# Interface mutations in an antibody Fv against a NIPSNAP family protein

Target, a NIPSNAP family protein from the Rhizobium/Agrobacterium group: MITCYLKYTIDPHKLAEFEDYARLWIPIVNRMGGTHHGYFLPSEGANNIALALFSFPSLAAYEDYRARMAVDPECIAAYELDKCNRSIISFERSFMRPMFG

Starting Fv, numbered sequentially along each chain: VH: QVQLQESGPGLVKPSETLSLTCSISGVFNDRALWSWIRQSPGKGLEWIGYIFLSTFTEYNPSLKSRLTISVDTSKNQFSLKITSVTAADTAVYYCASRRSENGKIYSYWGQGTPVTVSS VL: EIVLTQSPATLSVSPGGRASLSCRASQSIENALSWYQQKPGQAPRLVIYGVSTRATDISPRFSGSRSGTDFNLTISRMQSGDFAVYFCQQIKEIPFTFGQGTKLEIK

Modelled complex:
């Protein structure tokens, strides 16, 4: 099992737009063979950092997910929405070995 | 299961507004791409645009300045308006949906409605 | 805008035969290509998406492939219901353009 860690630097004036965008991806990851562990939004501390965590059985499963999302109509529309909203300034993506207890 | 049916006037005068409605039987899902496509002998199949999440629209840039796509969830309908029509807008108009579900992509189309732009 | 060029314009095939239809994209669309079938007086019907994935209830006689920006739809053991016009469509970027079509007719 491998966990994808995403750290987003977001426009703090566009948190609502980011939340709308983020909410789209939870069911997408779950229907494409992953397990989405949720988004973690600014609360106390930095006002422009959000995290997302989701896991796949392997890197091969993650690569299959990437290929399927590239031709998925909902994913394509979500990408076009993000182009319009521009809530995400940048992101970092890392793959980690999960340890749940 | 989704069934789609276009309705609207079959004849529209030049410079007026073409207005079509697509009635949806079955479950309305705003994560689907609710789209309009038209077909003419001269241009074949042409993608017009879609509405997503009931509010976000994307339009063919060649038509964008004249287009409006909107949804009425209370009536289970979505609509197309094209302003300032010309003979080039004469076509069969289809409404369609495209959605990913259970790892598969589903595509449903209406039967098409012919629209002629003529004086 | 991405142009899809289909060839041939018309293809004649005997029943039971094999048809191969070509679609070439003017630039990379990766795997974001679909094939539609349209019979006279009917709306297009999705046959293949993502280059090679058959839509629901589509016979395994239909298959799709890609080499770079060249895409093919292959129909084996042609049946009477397979004679129609076929269109490719890309959904890599808007506008989601269609090819001009290939008419598949009885030889």
């Amino acid at each position: 099992m491998i966990t994808c860690y995403l750290k987003y630097t977001i426009d703090p004036h566009k948190l609502a737009e980011f939340e709308d965008y983020a909410r789209l991806w939870i069911p997408i990851v779950n229907r494409m063979g992953g397990t989405h562990h949720g988004y973690f939004l600014p609360s106390e501390g930095a006002n422009n950092i959000a995290l997302a965590l989701f896991s796949f059985p392997s890197l091969a499963a993650y690569e299959d997910y990437r290929a399927r999302m590239a031709v998925d109509p909902e994913c394509i529309a979500a990408y076009e929405l993000d182009k319009c909203n521009r809530s995400i300034i940048s992101f970092e993506r890392s793959f980690m070995r999960p340890m749940f207890g | 299961q989704v069934q789609l049916q276009e309705s609207g006037p079959g004849l529209v005068k030049p410079s007026e507004t073409l207005s079509l409605t697509c009635s949806i039987s079955g479950v309305f899902n705003d994560r689907a791409l609710w789209s309009w496509i038209r077909q003419s002998p001269g241009k074949g199949l042409e993608w017009i645009g879609y509405i997503f999440l009931s509010t976000f629209t994307e339009y063919n840039p060649s038509l964008k300045s004249r287009l409006t796509i909107s949804v009425d969830t209370s009536k289970n309908q979505f609509s197309l308006k094209i302003t300032s029509v010309t003979a080039a807008d004469t076509a069969v108009y289809y409404c369609a949906s495209r959605r990913s579900e259970n790892g598969k992509i589903y595509s449903y189309w209406g039967q098409g409605t012919p629209v002629t732009v003529s004086s | 805008e991405i142009v899809l060029t289909q060839s041939p314009a018309t293809l004649s095939v005997s029943p039971g035969g094999r048809a191969s239809l070509s679609c070439r994209a003017s630039q990379s669309i990766e795997n974001a290509l679909s094939w539609y079938q349209q019979k006279p007086g009917q709306a297009p019907r999705l046959v293949i998406y993502g280059v090679s994935t058959r839509a629901t209830d589509i016979s395994p006689r239909f298959s799709g492939s890609r080499s770079g920006t060249d895409f093919n739809l292959t129909i084996s053991r042609m049946q009477s219901g397979d004679f129609a016009v076929y269109f490719c469509q890309q959904i890599k970027e808007i506008p989601f353009t269609f090819g001009q079509g290939t008419k598949l007719e009885i030889k």

All structures and binding effects were computed rather than measured, and could be mistaken.

## The heavy-chain loops

In step 1, the binder bearing heavy F52Y/L53P was predicted to perform far worse than its parent, the starting Fv. Heavy F52 had rested against target L24, E74 and A77, and heavy L53 against target L24, but the variant could not be placed reliably. Burying a hydroxyl or constraining CDR-H2 with proline could each have been responsible.

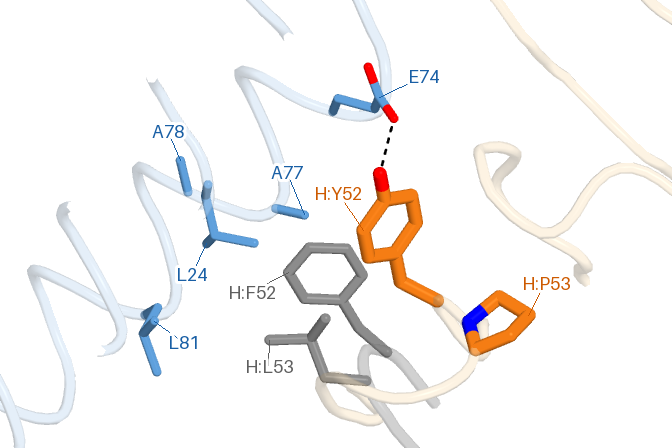
Heavy F52Y/L53P, with old side chains in gray, new ones in orange and target residues, including L24, E74 and A77, in blue. Only one of the repeated predictions is pictured each time, with dashes for its possible hydrogen bonds; some don't hold up in repeat predictions, and the text doesn't count them.

The heavy R98Y/I105L variant of step 2 seemed, as modelled, to bind about as strongly as the parent, which was retained. Both CDR-H3 positions still met target P73, suggesting that its ring accepted different nonpolar surfaces. Heavy S100 lost its hydrogen bond to target R31.

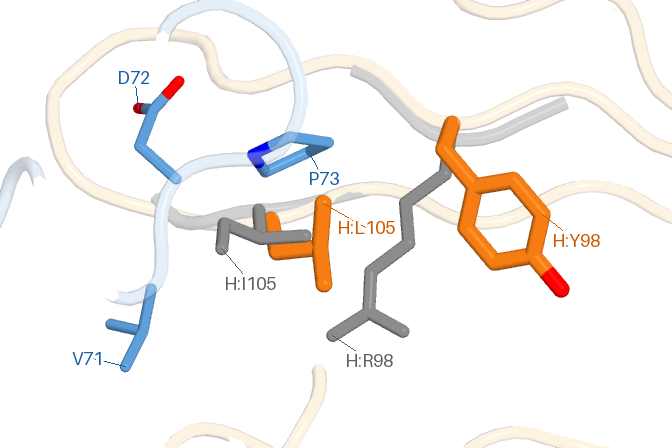
Heavy R98Y/I105L beside target V71, D72 and P73.

Step 3, heavy R31K/L53S, gave a prediction of much looser binding. Heavy R31 had formed a salt bridge with target E74 and a hydrogen bond to the backbone of target L24, while lying against both. No dependable pose emerged for the variant. Lysine lacks arginine's hydrogen-bonding geometry and serine lacks leucine's hydrophobic bulk, so either mutation may have mattered.

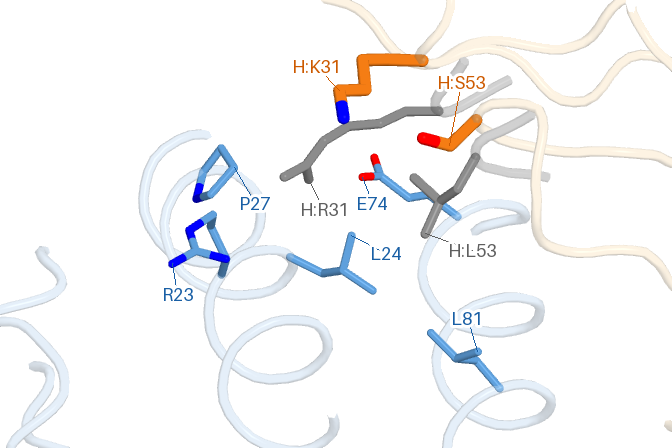
Heavy R31K/L53S laid onto the parent's pose, near target L24, P27 and E74.

With heavy N29S/E58N installed in step 4, the binder was expected to be superior and became the parent. Heavy E58 had pressed against the like-charged target E80, which asparagine only grazed. Heavy position 29 made no consistent contact before or after, and heavy S100 lost its bond to target R31. Relief of repulsion was the likeliest explanation, although neither mutation was tested alone.

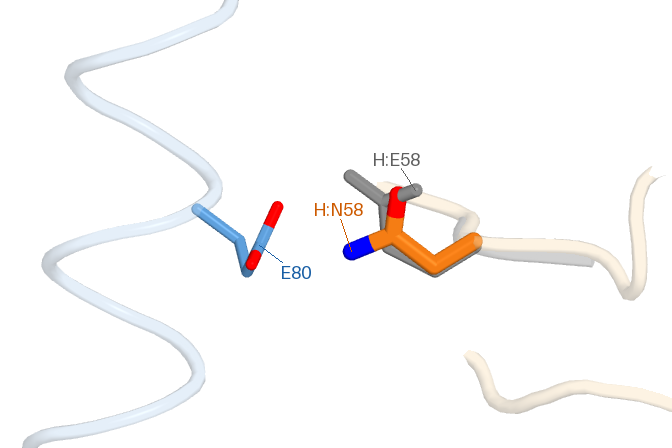
Heavy E58N opposite target E80.

For heavy L53F/N58Y in step 5, the computed verdict was strongly detrimental. Heavy F53 still met target L24, while heavy Y58 lay against target E80 and L81 and hydrogen-bonded to the latter's backbone. However, heavy F56 lost target E80 and C84, and heavy L33 lost target A77. The larger rings may have made their contacts at their neighbors' expense.

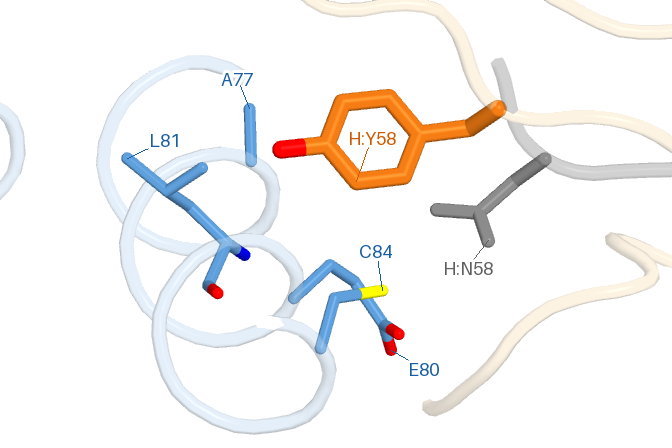
Heavy N58Y among target A77, E80, L81 and C84.

In step 6, the binder bearing heavy W34N performed like the parent in prediction and was not kept. Neither side chain consistently reached the target. Heavy R31 lost its hydrogen bond to the target L24 backbone, while heavy S100 regained its bond to target R31.

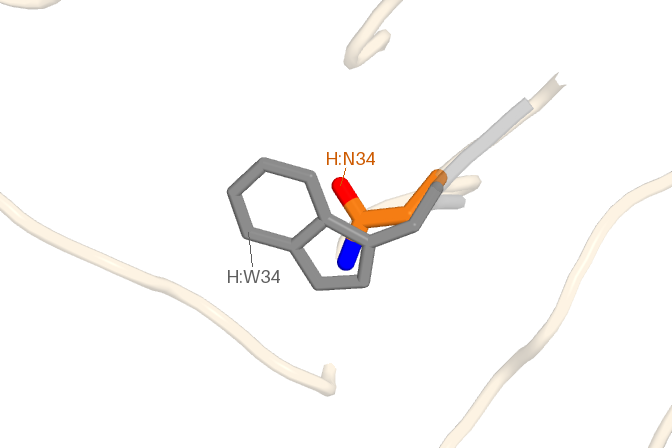
Heavy W34N, with no target residue close enough to draw.

The heavy L33F/S100N variant of step 7 appeared, by computation, to bind far less strongly than the parent. Heavy L33 had contacted target P73 and A77, and heavy S100 had hydrogen-bonded to target D72. Both replacements were larger and might have crowded the interface, but the variant's placement was too uncertain to tell.

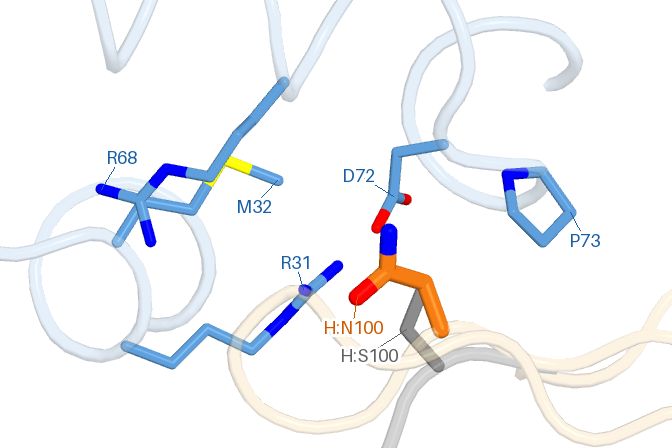
Heavy S100N laid onto the parent's pose, near target R31, D72 and P73.

## The light-chain edge and CDR-H2

Step 8, light G50M, was predicted to loosen binding. Glycine had scarcely reached target V71, whereas methionine lay against it, and heavy S100 recovered its bond to target R31. These added contacts did not explain the decline.

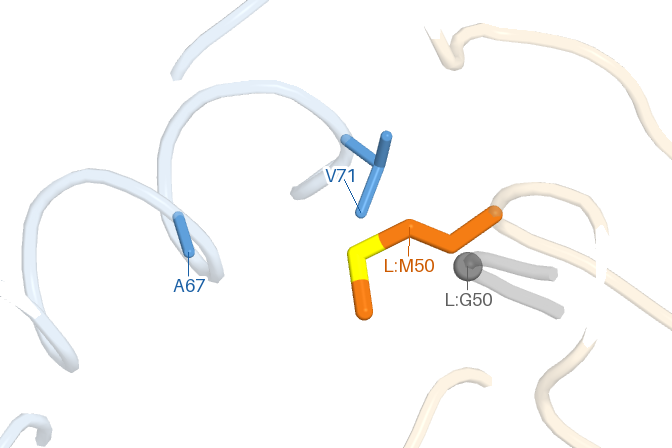
Light G50M beside target A67 and V71.

With heavy N58H and light F96V installed in step 9, the binder was modelled as inferior. Histidine made fuller contact with target E80, but valine gave up the slight contact of light F96 with target I76. As in step 5, heavy F56 lost target E80 and C84, and heavy L33 lost target A77. This recurrence suggested that a ring at heavy 58 disturbed its neighbors, though the light mutation may also have contributed.

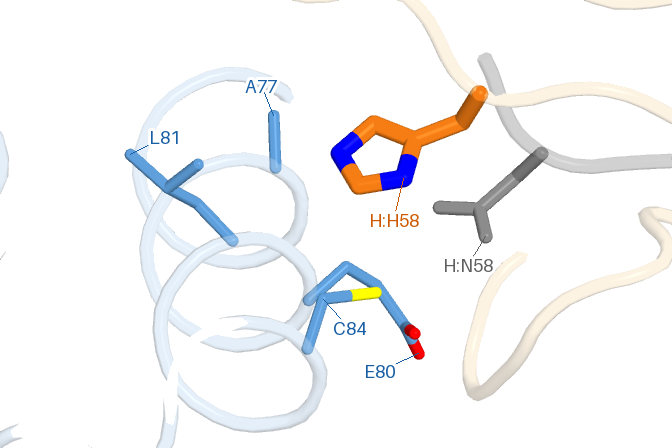
Heavy N58H among target A77, E80, L81 and C84.

Heavy F52I/R99N, in step 10, was computed to be highly detrimental. Heavy F52 had spanned target L24, E74 and A77, while heavy R99 had only brushed target P73. The variant had no reliable binding orientation. Exchanging a broad, flat ring for a branched side chain seemed the more plausible cause, but was not tested separately.

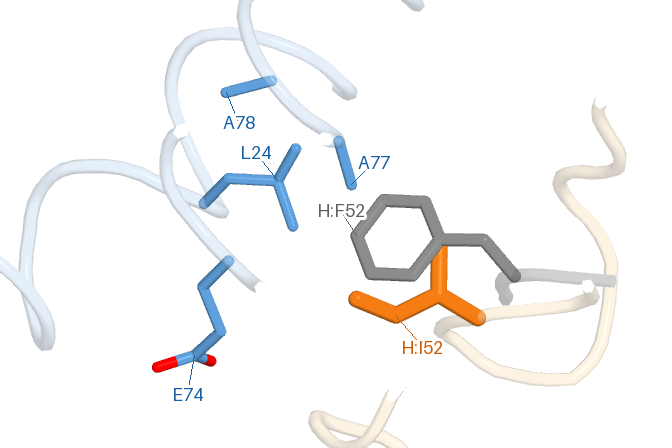
Heavy F52I facing target L24, E74, A77 and A78.

In step 11, the binder bearing heavy N58R was predicted to outperform the parent and replaced it. Where asparagine had hardly met target E80, arginine formed a salt bridge with it and extended to target C84. This single mutation supported the reading of step 4: charge opposite target E80 appeared to matter, and a long, flexible cation could complement it without displacing neighboring contacts.

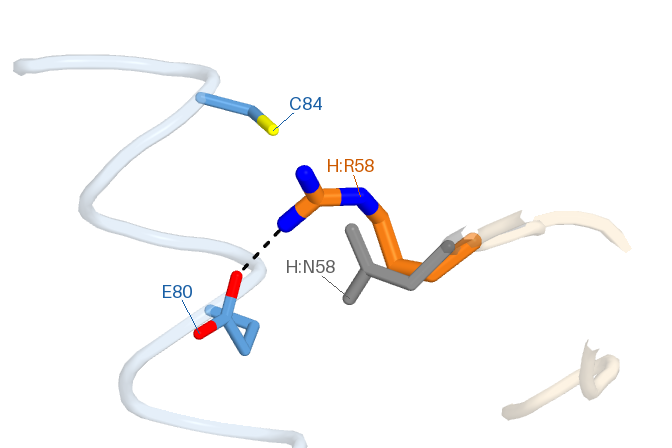
Heavy N58R with target E80 and C84.

The light T53I variant of step 12 seemed about equal to the parent in predicted affinity and was set aside. Neither threonine nor isoleucine at this CDR-L2 position engaged the target consistently, so the added hydrophobic surface presumably had no partner.

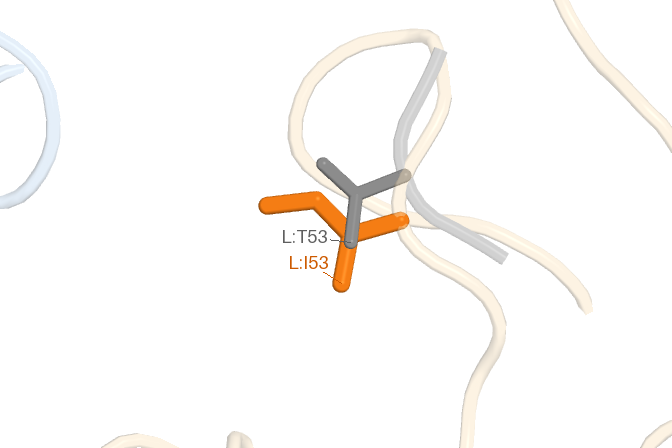
Light T53I, with no target residue within drawing distance.

## Around the target helix from P73 to C84

Step 13, heavy Y50H/F56L, was modelled as binding much more loosely than the parent. Histidine lost the tyrosine's contact with target A77, and leucine kept target L81 but not E80 or C84. Although heavy R58 engaged target E80 more fully, heavy R31 and L53 both lost target L24. The smaller side chains may together have let the binder shift.

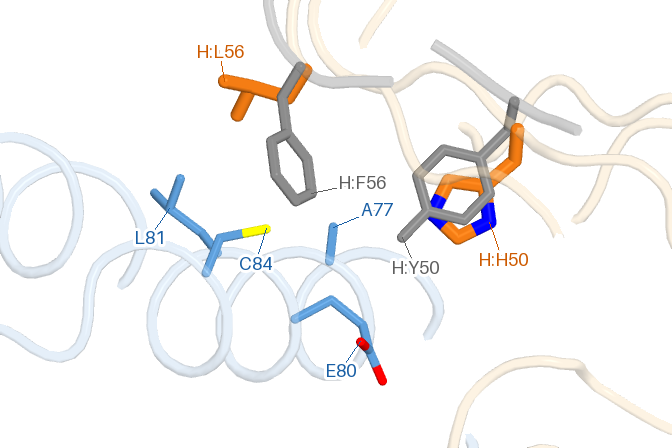
Heavy Y50H/F56L alongside target A77, E80, L81 and C84.

With heavy R58Y installed in step 14, the binder was expected to be markedly inferior. Tyrosine rested on target E80 and hydrogen-bonded to the backbone of target A77, but the salt bridge and the contact with target C84 disappeared. Heavy L33 again lost target A77, and heavy F56 lost target E80. New contacts, including those of light I94 with target E80, apparently could not offset the missing charge and altered packing.

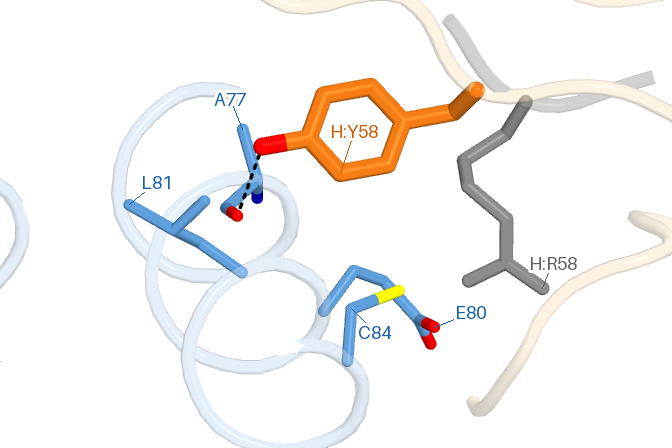
Heavy R58Y among target A77, E80, L81 and C84.

For heavy R31N/L33E in step 15, the predicted effect was severely detrimental. No trustworthy pose was obtained. Asparagine could not reproduce the salt bridge from heavy R31 to target E74, and glutamate put a charge where leucine had met the nonpolar target P73 and A77. Both mutations also made the binder more negative near target D72 and E74, which may have added repulsion.

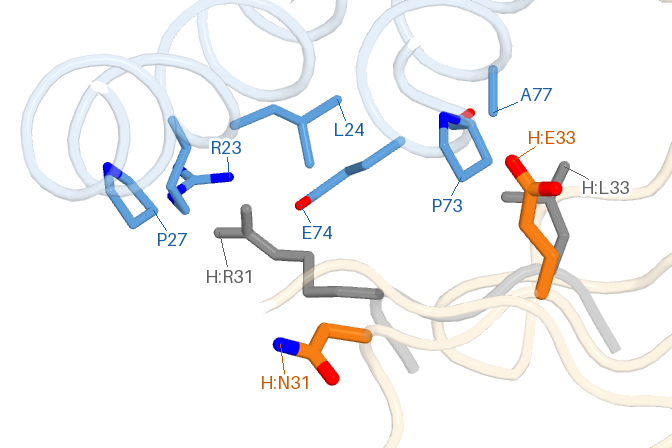
Heavy R31N/L33E laid onto the parent's pose, near target L24, P73, E74 and A77.

In step 16, the binder bearing light N31Y/I94H outperformed the parent in prediction and was carried forward. Light position 31 only skimmed target V71 before and after. Light I94 had lacked a consistent contact, whereas histidine settled against target E80, and heavy R58 added packing to its salt bridge with that residue. A closer polar fit around the glutamate was a plausible cause, although the mutations were not separated.

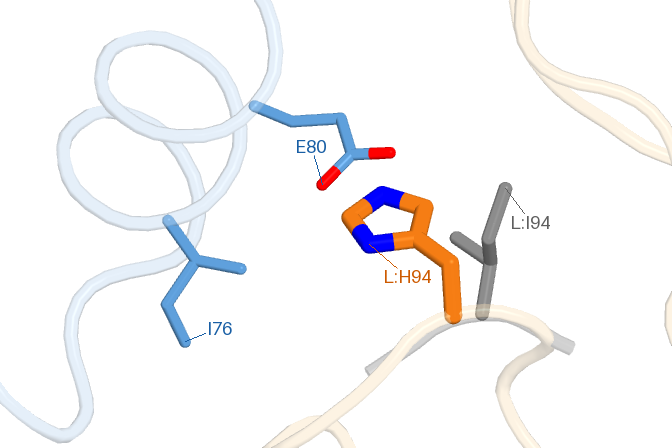
Light I94H beside target I76 and E80.

The heavy Y50I variant of step 17 appeared, as modelled, to bind far less strongly than the parent. Tyrosine had reached target A77, whereas isoleucine made no lasting contact. Heavy F52 exchanged target L24 and E74 for target E80 and L81, suggesting that the binder had slipped along the helix. Consistent with step 13, the tyrosine seemed to help position the whole interface.

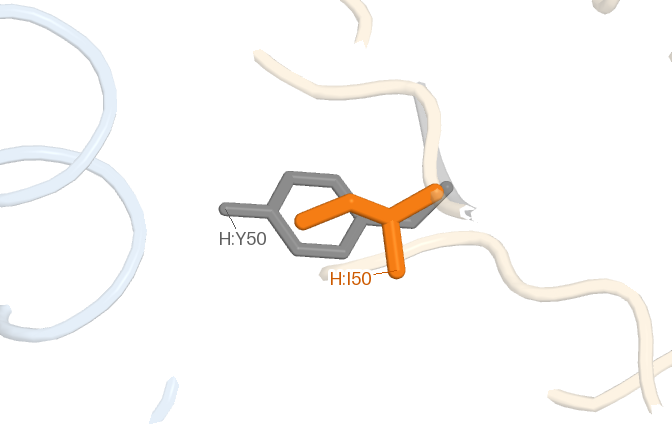
Heavy Y50I with the parent laid onto the new pose and no target residue near enough to draw.

## The interface as a whole

The best design was that of step 16, which carried heavy N29S/E58R and light N31Y/I94H relative to the starting Fv. It was predicted to be a far better binder than the start, with a confidently modelled interface.

Final Fv: VH: QVQLQESGPGLVKPSETLSLTCSISGVFSDRALWSWIRQSPGKGLEWIGYIFLSTFTRYNPSLKSRLTISVDTSKNQFSLKITSVTAADTAVYYCASRRSENGKIYSYWGQGTPVTVSS VL: EIVLTQSPATLSVSPGGRASLSCRASQSIEYALSWYQQKPGQAPRLVIYGVSTRATDISPRFSGSRSGTDFNLTISRMQSGDFAVYFCQQIKEHPFTFGQGTKLEIK

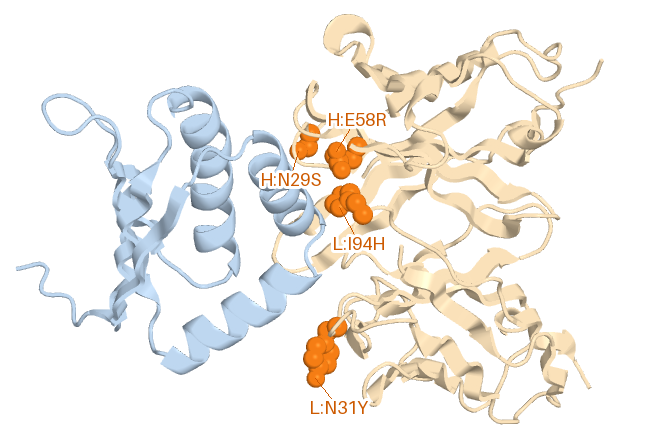
The final complex, with the target in pale blue, the binder in pale orange and side chains that differ from the start as orange spheres.

The predictions favored a hydrophobic center with complementary charges on either side. Aromatic heavy Y50 and F52 met target A77, heavy F52 and L53 covered target L24, and heavy F56 lay across target E80, L81 and C84. Aliphatic heavy L33 fitted target P73 and A77, while light I91 and F96 covered target I76. Arginines at heavy 31 and 58 paired with target E74 and E80, respectively, with light H94 also beside the latter. The small, polar heavy S100 bonded to target D72 and R31, although the second bond came and went without tracking the outcomes. Heavy 98 and 105 tolerated other bulky side chains against target P73.

The predictions disfavored an acid or a ring at heavy 58, a smaller side chain at heavy 50 and methionine at light 50. Every variant altering heavy R31, L33, F52, L53 or F56 also fared far worse, though always as a double mutant. Added contacts alone were a poor guide: the predicted gains came when the binder better complemented target E80 while preserving the central packing.